Student: The target is a fibronectin type-III domain-containing protein from Actinomycetota: MSHAAAPGGSSCTTTGATGCTITGLVNGTTYTVTVTATNTVGTSAPSDPSNPVTPSAPSPGPQPSAKKVQKPRDVRGKPPVRIKVAGTTVLTGRNALTNADQRIRTGVQVRIKGTRAQGEVRYYRIIRGPKGKVSIRTYGRPGLKVILVQSAPATDAYKPYRLRTVYVNGAKR

The starting nanobody, numbered sequentially, is: QVQLVESGGGLVQAGGSLRLSCAASGFTVSDFYMYWYRQAPGKEREWVAAIDSDDDGTEYADSVKGRFTISRDNAKNTVYLQMNSLKPEDTAVYYCYVNIDGKYWGQGTQVTVSA

Modelled complex:
Amino acid sequence: MSHAAAPGGSSCTTTGATGCTITGLVNGTTYTVTVTATNTVGTSAPSDPSNPVTPSAPSPGPQPSAKKVQKPRDVRGKPPVRIKVAGTTVLTGRNALTNADQRIRTGVQVRIKGTRAQGEVRYYRIIRGPKGKVSIRTYGRPGLKVILVQSAPATDAYKPYRLRTVYVNGAKR
Amino acid sequence: QVQLVESGGGLVQAGGSLRLSCAASGFTVSDFYMYWYRQAPGKEREWVAAIDSDDDGTEYADSVKGRFTISRDNAKNTVYLQMNSLKPEDTAVYYCYVNIDGKYWGQGTQVTVSA
Repeated sequence: MSHAAAPGGSSCTTTGATGCTITGLVNGTTYTVTVTATNTVGTSAPSDPSNPVTPSAPSPGPQPSAKKVQKPRDVRGKPPVRIKVAGTTVLTGRNALTNADQRIRTGVQVRIKGTRAQGEVRYYRIIRGPKGKVSIRTYGRPGLKVILVQSAPATDAYKPYRLRTVYVNGAKR
Repeated sequence: QVQLVESGGGLVQAGGSLRLSCAASGFTVSDFYMYWYRQAPGKEREWVAAIDSDDDGTEYADSVKGRFTISRDNAKNTVYLQMNSLKPEDTAVYYCYVNIDGKYWGQGTQVTVSA
């Protein structure tokens, strides 16, 4: 198959591969690309043109490399050391972001010894506030297990962020 | 975004077996308790089974104990419900469920057990 850039007539051709590199393009000139395929019967009509691209000179800057570690930007995105046995504890602070400027998503489950169906009960309450704030209110019941998962999606430059923290009767496990 | 997609339902004779699958995306199934529920025609949705996040502990409704087994495959991000010794009263739409930052249900898969 053949890939042709317009204007200027630059092209590349491959046998069996799905792509090739067009050389000879002029930096600063906007191009579109069309594709044809050729077999023993003949050559196909050109594809619709690609979205426009404007090549630039490569600079001796960063090359694509392994993605960076994503982590909370500040204390608002960090899990608490403990959950109060009775009282309100912030799990994720308001407007908590990662160093990739991603909002930290907070998943919470609570299990109470001797129960199987999960939902808020008289022994805890999950409070979801504006801009991603999440708190837990607890009422002193022993046998609480809290599963906290804080996450953010991958970006072009960063690996995904995920941290799982488990609390039993308020203490980290 | 969280999605749960059930499959594996169908028509089976009493005494038969089926295996349901719940493919999850947008979260990791090993992080959270995962649940199966069912809803028979004209009845409220009822809990069937749960699987623990930490040590794969399982819990079952009394009506299915010894016949149903919940499990998961973390590499496939999938939860299963193996249903053996099926009875006509097991006829229902079966749903996968998780409650993490909201309540998430799959679309359901129909199980029909004929006498």

Tutor: Every structure and binding outcome we discuss is a computer prediction, not a measurement.

Student: Does G26L/Y35F/I100V in the binder make its association with the target less stable?

Tutor: Yes, it is predicted to be less stable, so the starting design remains our reference. In CDR1, Leu26 loses the backbone hydrogen bond to target Arg105, and Phe35 no longer rests against target Gln118. In CDR3, the shorter Val100 keeps its backbone bonds to target Val108 and Arg128 but stops packing on Gln109. Any of these losses could matter.

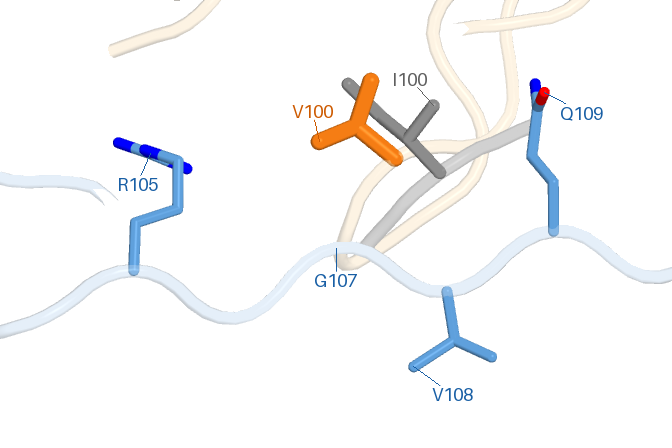
I100V near target Arg105, Val108 and Gln109, with the old side chain gray, the new one orange and target residues blue. The close-ups each come from a single predicted structure, whose polar contacts are dashed; the discussion ignores those that don't recur across predictions.

Student: Would ordering D31T/Y33D/D54E give me a better binder than I have now?

Tutor: No, a far worse one is predicted, with no reliable pose. In the reference, Asp31 forms salt bridges with target Arg162 and Arg164, Tyr33 lies against target Arg111 and Ile147, and Asp54 in CDR2 pairs with target Lys145 and Arg164. Losing the charge at 31 and the ring at 33 may outweigh keeping an acid at 54.

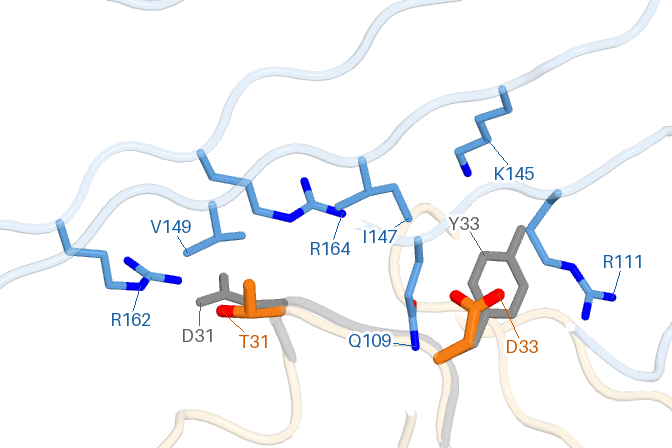
D31T and Y33D overlaid on the reference pose, near target Arg111, Ile147, Arg162 and Arg164.

Student: Does D31T/Y33A/Y35R leave binding unchanged?

Tutor: No, predicted binding drops sharply, and again the placement is uncertain. Threonine cannot replace Asp31's salt bridges, and alanine leaves little to cover target Ile147. Arg35 also replaces the tyrosine touching target Gln118, so the blame cannot be assigned to one edit.

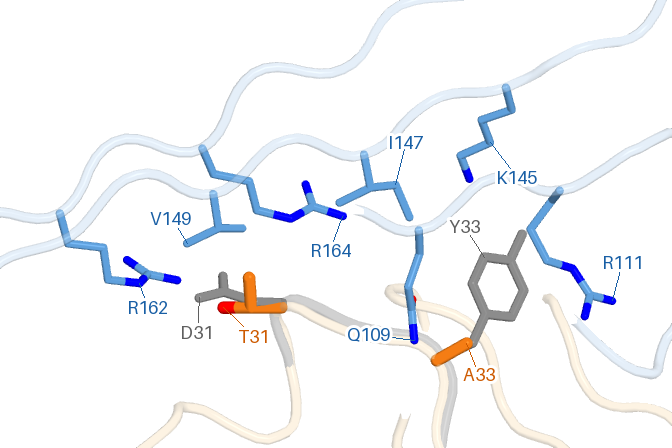
D31T and Y33A overlaid on the reference pose, near target Arg111, Ile147, Arg162 and Arg164.

Student: Is binding lower or higher after S53Y/D54Q/N99M?

Tutor: Much lower in the model, with no dependable arrangement to inspect. The binder's Ser53 hydrogen-bonds to target Arg164, and a bulky tyrosine may not fit there. Gln54 removes the neighbouring negative charge. Asn99 in CDR3 only grazes target Val108 and Gln109, so its part is harder to judge.

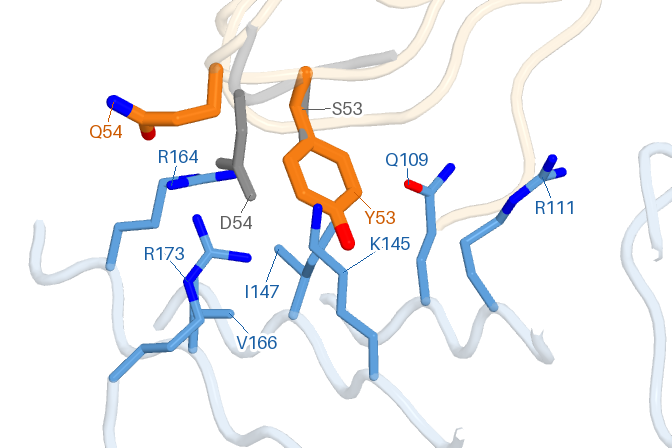
S53Y and D54Q overlaid on the reference pose, near target Lys145, Ile147 and Arg164.

Student: Is binding better after Y35R alone, or not?

Tutor: Not better; it is predicted to be about the same, and the reference stays. Arg35 still touches target Gln118, and now also meets Ala117 and the backbone of Arg116. The binder's Asp52 gains a salt bridge to target Arg111, but Ile100 loses its backbone bonds to target Val108 and Arg128. Gains and losses appear to cancel.

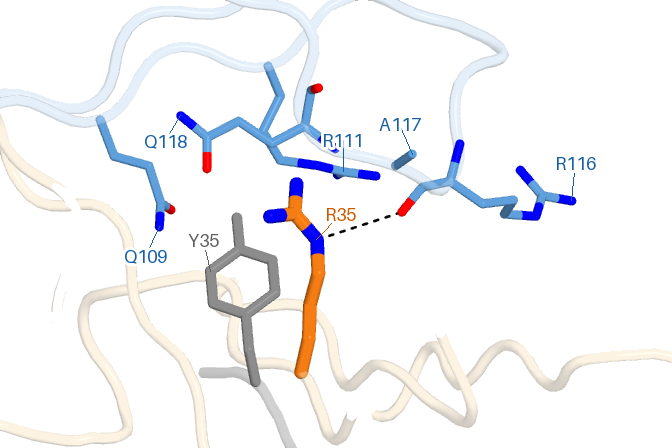
Y35R near target Arg111, Arg116, Ala117 and Gln118.

Student: How would you describe the impact of I100N on binding?

Tutor: Negative, going by the prediction. Like valine earlier, Asn100 keeps the backbone bonds to target Val108 and Arg128 but gives up the packing on Gln109. This time the edit stands alone, which suggests that a sizeable nonpolar side chain adds something the backbone cannot supply.

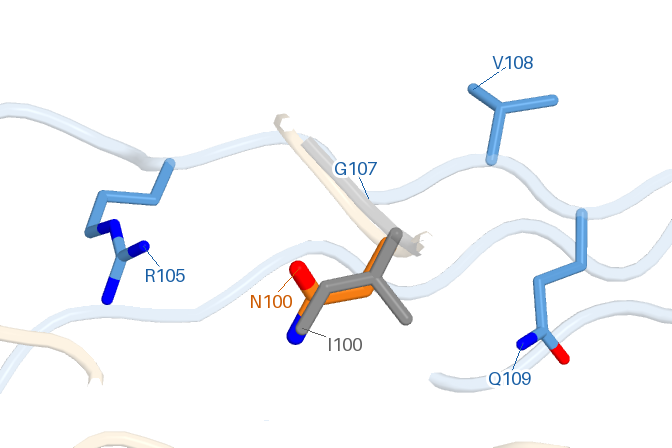
I100N near target Gly107, Val108 and Gln109.

Student: Does D31G/Y33E/E59D make the association less stable?

Tutor: Yes, it is modelled as far less stable, with no convincing pose. Glu59 in CDR2 only brushes target Arg116, so the likelier causes are the loss of Asp31's salt bridges and Tyr33's ring. The target face is rich in positive charge, yet an acid at 33 does not rescue this variant.

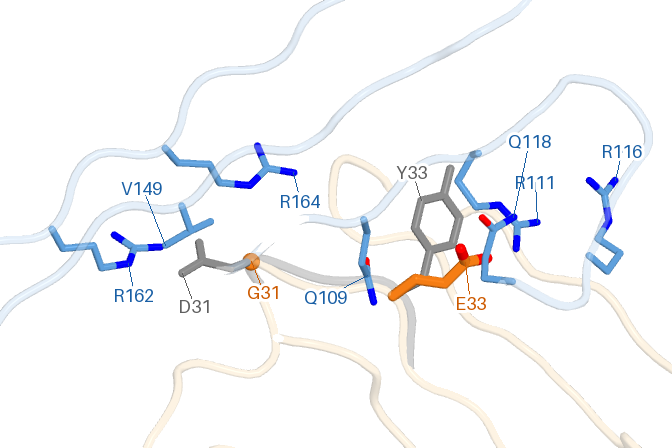
Y33E and D31G overlaid on the reference pose, near target Gln109, Arg111, Arg162 and Arg164.

Student: Would ordering D54Q by itself get me a better binder?

Tutor: No, a worse one is expected. Gln54 still leans on target Arg164, but being neutral it loses the salt bridges to that residue and Lys145, so the charge seems useful here. The drop is smaller than with S53Y/D54Q/N99M, implying that at least one of the other edits also hurts there.

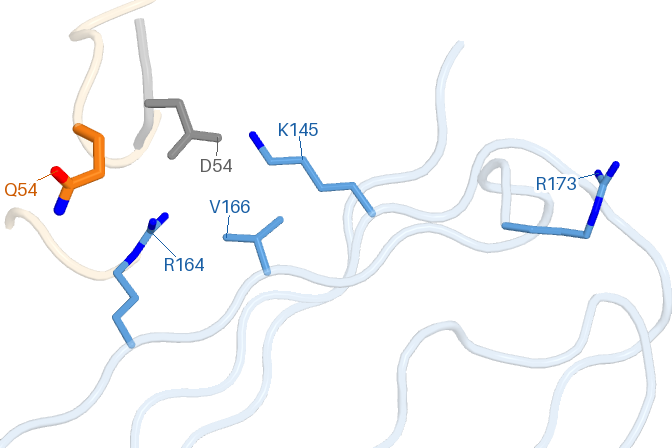
D54Q near target Lys145 and Arg164.

Student: Does F32Y/Y33F/D55E leave binding unchanged?

Tutor: Yes, essentially unchanged in the prediction, so we keep the reference. Tyr32 covers target Gly107, Gln109 and Val149 as phenylalanine does. Phe33 retains the backbone bond to target Gln109 and the packing on Arg111 and Ile147. Neither acid at 55 has a lasting contact. The rings at 32 and 33 appear to matter more than a hydroxyl on either.

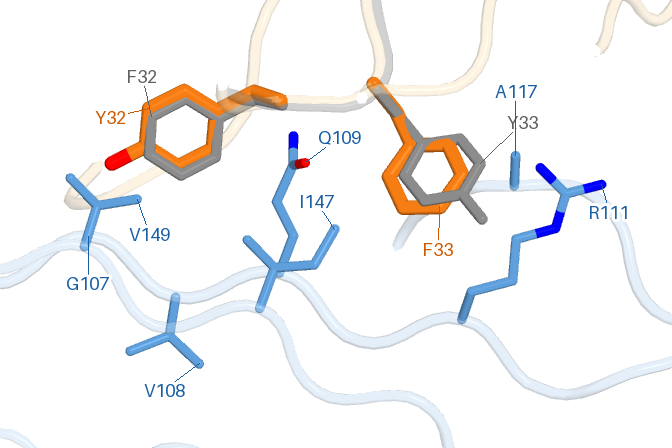
F32Y and Y33F near target Gly107, Gln109, Arg111, Ile147 and Val149.

Student: Is binding lower or higher after T28R/D101L?

Tutor: Higher, as modelled, and this variant becomes the reference. Leu101 in CDR3 trades the salt bridge with target Arg105 for packing on Ile126, Arg128 and Val134, and makes backbone bonds to Val108 and Arg128 while the binder's Ile100 loosens. In CDR1, Thr28 hardly reaches target Arg162, whereas Arg28 packs against it. Arginines can stack their flat ends despite sharing a charge. Either edit could account for the gain.

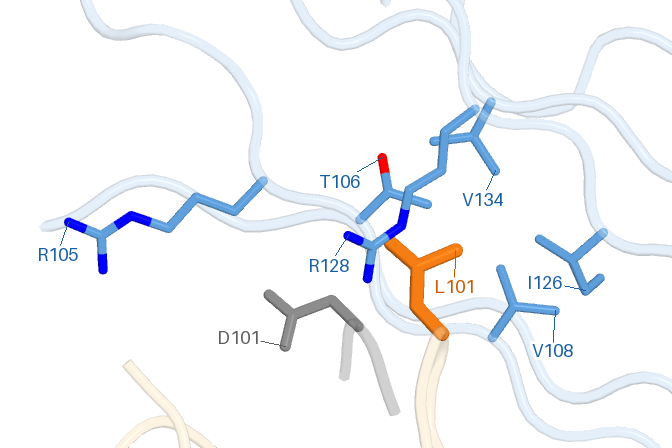
D101L near target Arg105, Val108, Ile126, Arg128 and Val134.

Student: Is binding better after F32W/D56G/I100F, or not?

Tutor: Not better; the computed result is about level, so the reference holds. The larger Trp32 adds target Val108 to the surface it covers. Phe100 settles on target Gly107 and bonds through its backbone to Val108 and Arg128. However, the binder's Leu101 loses its hold on target Val108 and Val134, so positions 100 and 101 may be competing. Position 56 stays clear of the target either way.

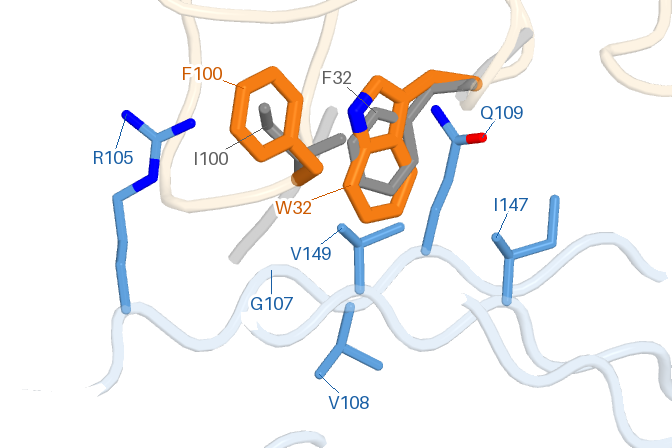
F32W and I100F near target Gly107, Val108, Gln109 and Val149.

Student: How would you describe the impact of R28K/K103G?

Tutor: Strongly negative for predicted binding. Lys28 keeps a positive charge near target Arg162 but loses the packing, perhaps leaving repulsion with nothing to offset it. The binder's Asp54 also loses a salt bridge to target Arg173. Position 103 has no stable contact before or after, though glycine could loosen CDR3. The contacts don't fully explain so large a drop.

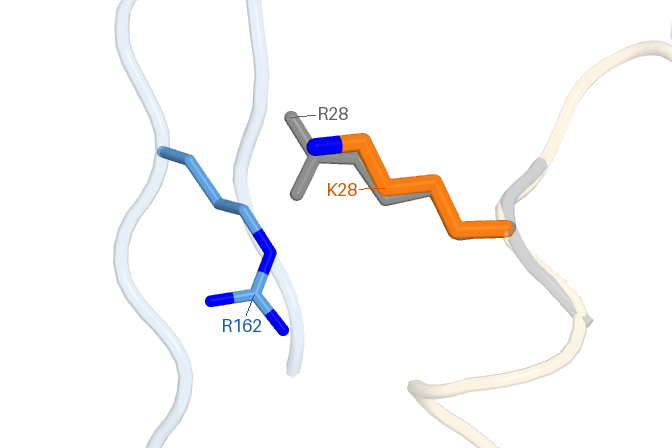
R28K beside target Arg162.

Student: Does F32W/I100F/L101D make the association less stable?

Tutor: No, it is predicted to become more stable, and this is our new reference. Trp32 again extends onto target Val108, and Phe100 covers Gly107 while making the backbone bonds to Val108 and Arg128. Asp101 restores the salt bridge to target Arg105. Plausibly, once Phe100 holds that strand, an acid is more useful next door than leucine. The earlier variant with these rings also carries D56G, so the comparison doesn't isolate position 101.

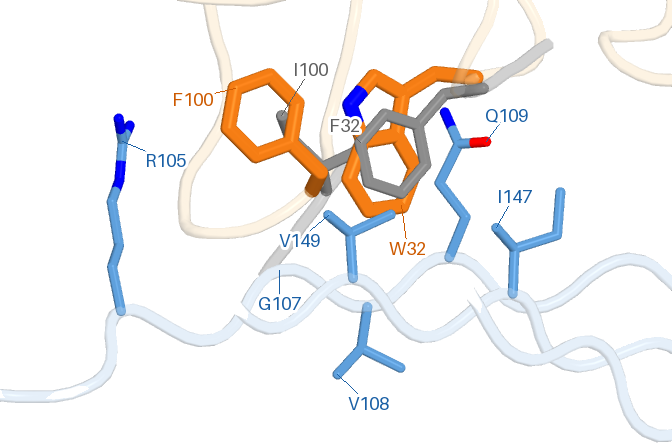
F32W and I100F near target Arg105, Gly107, Val108 and Val149.

Student: Would ordering D31E/Y35H/D54E give me a better binder than that?

Tutor: No, the prediction is for a worse one. Glu31 keeps a salt bridge to target Arg162 but loses the packing on Val149 and the backbone bond to Arg164. Glu54 preserves the salt bridges to target Lys145 and Arg164, and position 35 makes only glancing contact either way. I suspect the extra length at 31, although these edits aren't separated.

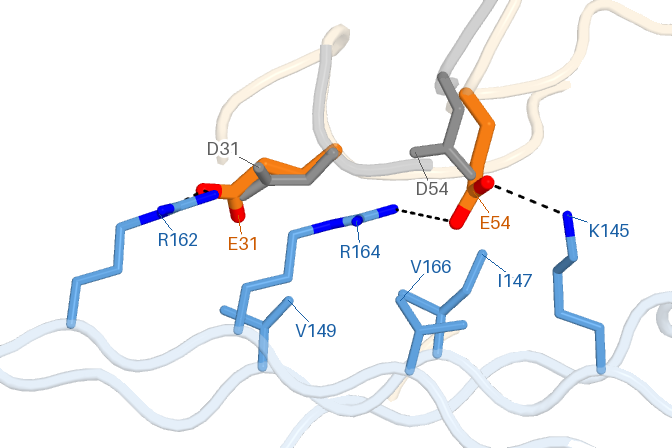
D31E and D54E near target Lys145, Val149, Arg162 and Arg164.

Student: Does Y35R leave binding unchanged on this reference?

Tutor: No, predicted binding goes up, and the variant becomes the reference. Tyr35 only skims target Gln109 and Arg111, and Arg35 only skims Gln118, so the benefit is probably indirect. The binder's Asp52 again pairs with target Arg111 and Gly26 bonds to target Arg105, while Tyr33 lets go of target Lys145 and Ile147. Unlike the earlier Y35R variant, this one keeps the backbone bonds at 100, which may explain the different outcome.

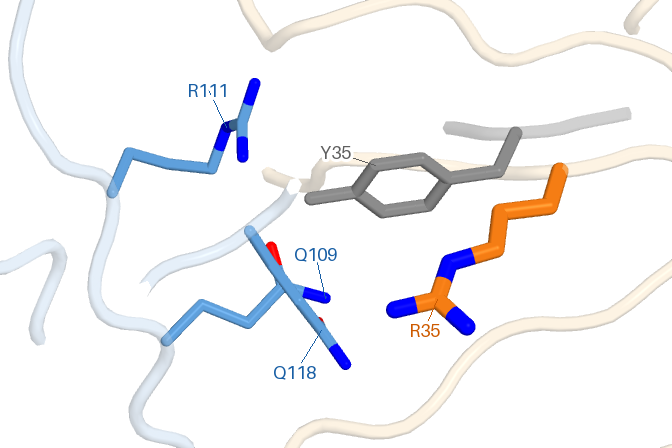
Y35R near target Gln109, Arg111 and Gln118.

Student: Is binding lower or higher after S30Y/D31Q/W32M?

Tutor: Far lower, by the prediction, with no trustworthy pose. Ser30 scarcely meets target Arg164, but its neighbours are central. Gln31 lacks the charge to pair with target Arg162 and Arg164, and flexible Met32 is unlikely to match tryptophan's broad cover of target Gly107, Val108, Gln109, Ile147 and Val149.

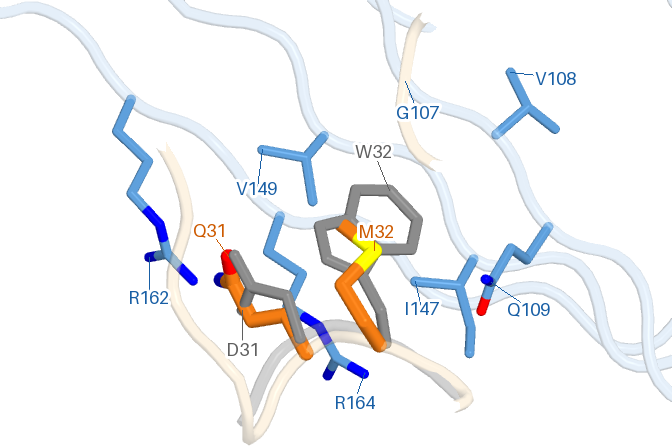
W32M and D31Q overlaid on the reference pose, near target Gln109, Val149, Arg162 and Arg164.

Student: Which design comes out best overall?

Tutor: The one carrying T28R/F32W/Y35R/I100F, with Asp101 restored. It has a confidently modelled interface and is predicted to bind far better than the start: QVQLVESGGGLVQAGGSLRLSCAASGFRVSDWYMRWYRQAPGKEREWVAAIDSDDDGTEYADSVKGRFTISRDNAKNTVYLQMNSLKPEDTAVYYCYVNFDGKYWGQGTQVTVSA

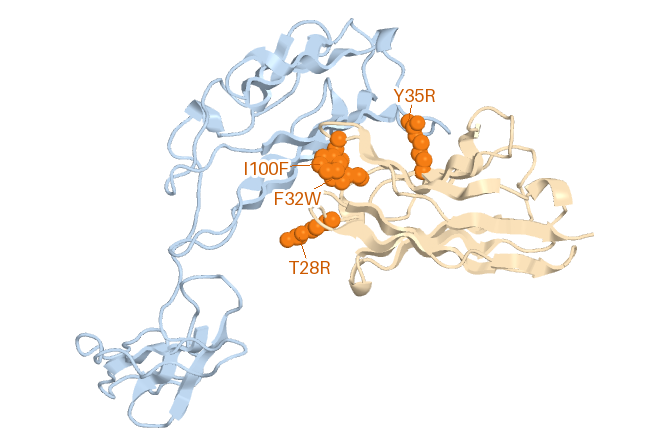
The final complex, with the target pale blue, the binder pale orange and the side chains that differ from the start as orange spheres.

Student: What does this target want from a binder?

Tutor: The predictions favor aromatic rings on its exposed strands and acids facing its basic residues. That means a ring at binder position 32 over target Gly107, Gln109 and Val149, another at 33 against Arg111, and Phe100 over Gly107, its backbone bonded to Val108 and Arg128.

Among the acids, they favor Asp31 facing target Arg162 and Arg164, Asp52 and Glu59 facing Arg111, and Asp101 facing Arg105 when Phe100 is present. An acid at 54 helps in the starting design, though its salt bridges are not evident in the final one. Arg28 suits stacking on target Arg162, while Arg35 helps only in the later background.

They argue against a small or polar residue at 100 and neutralizing Asp54. With less certainty, since those edits come in groups, they also discourage replacing Asp31, removing the ring at 32 or 33, adding bulk at 53, or putting lysine at 28.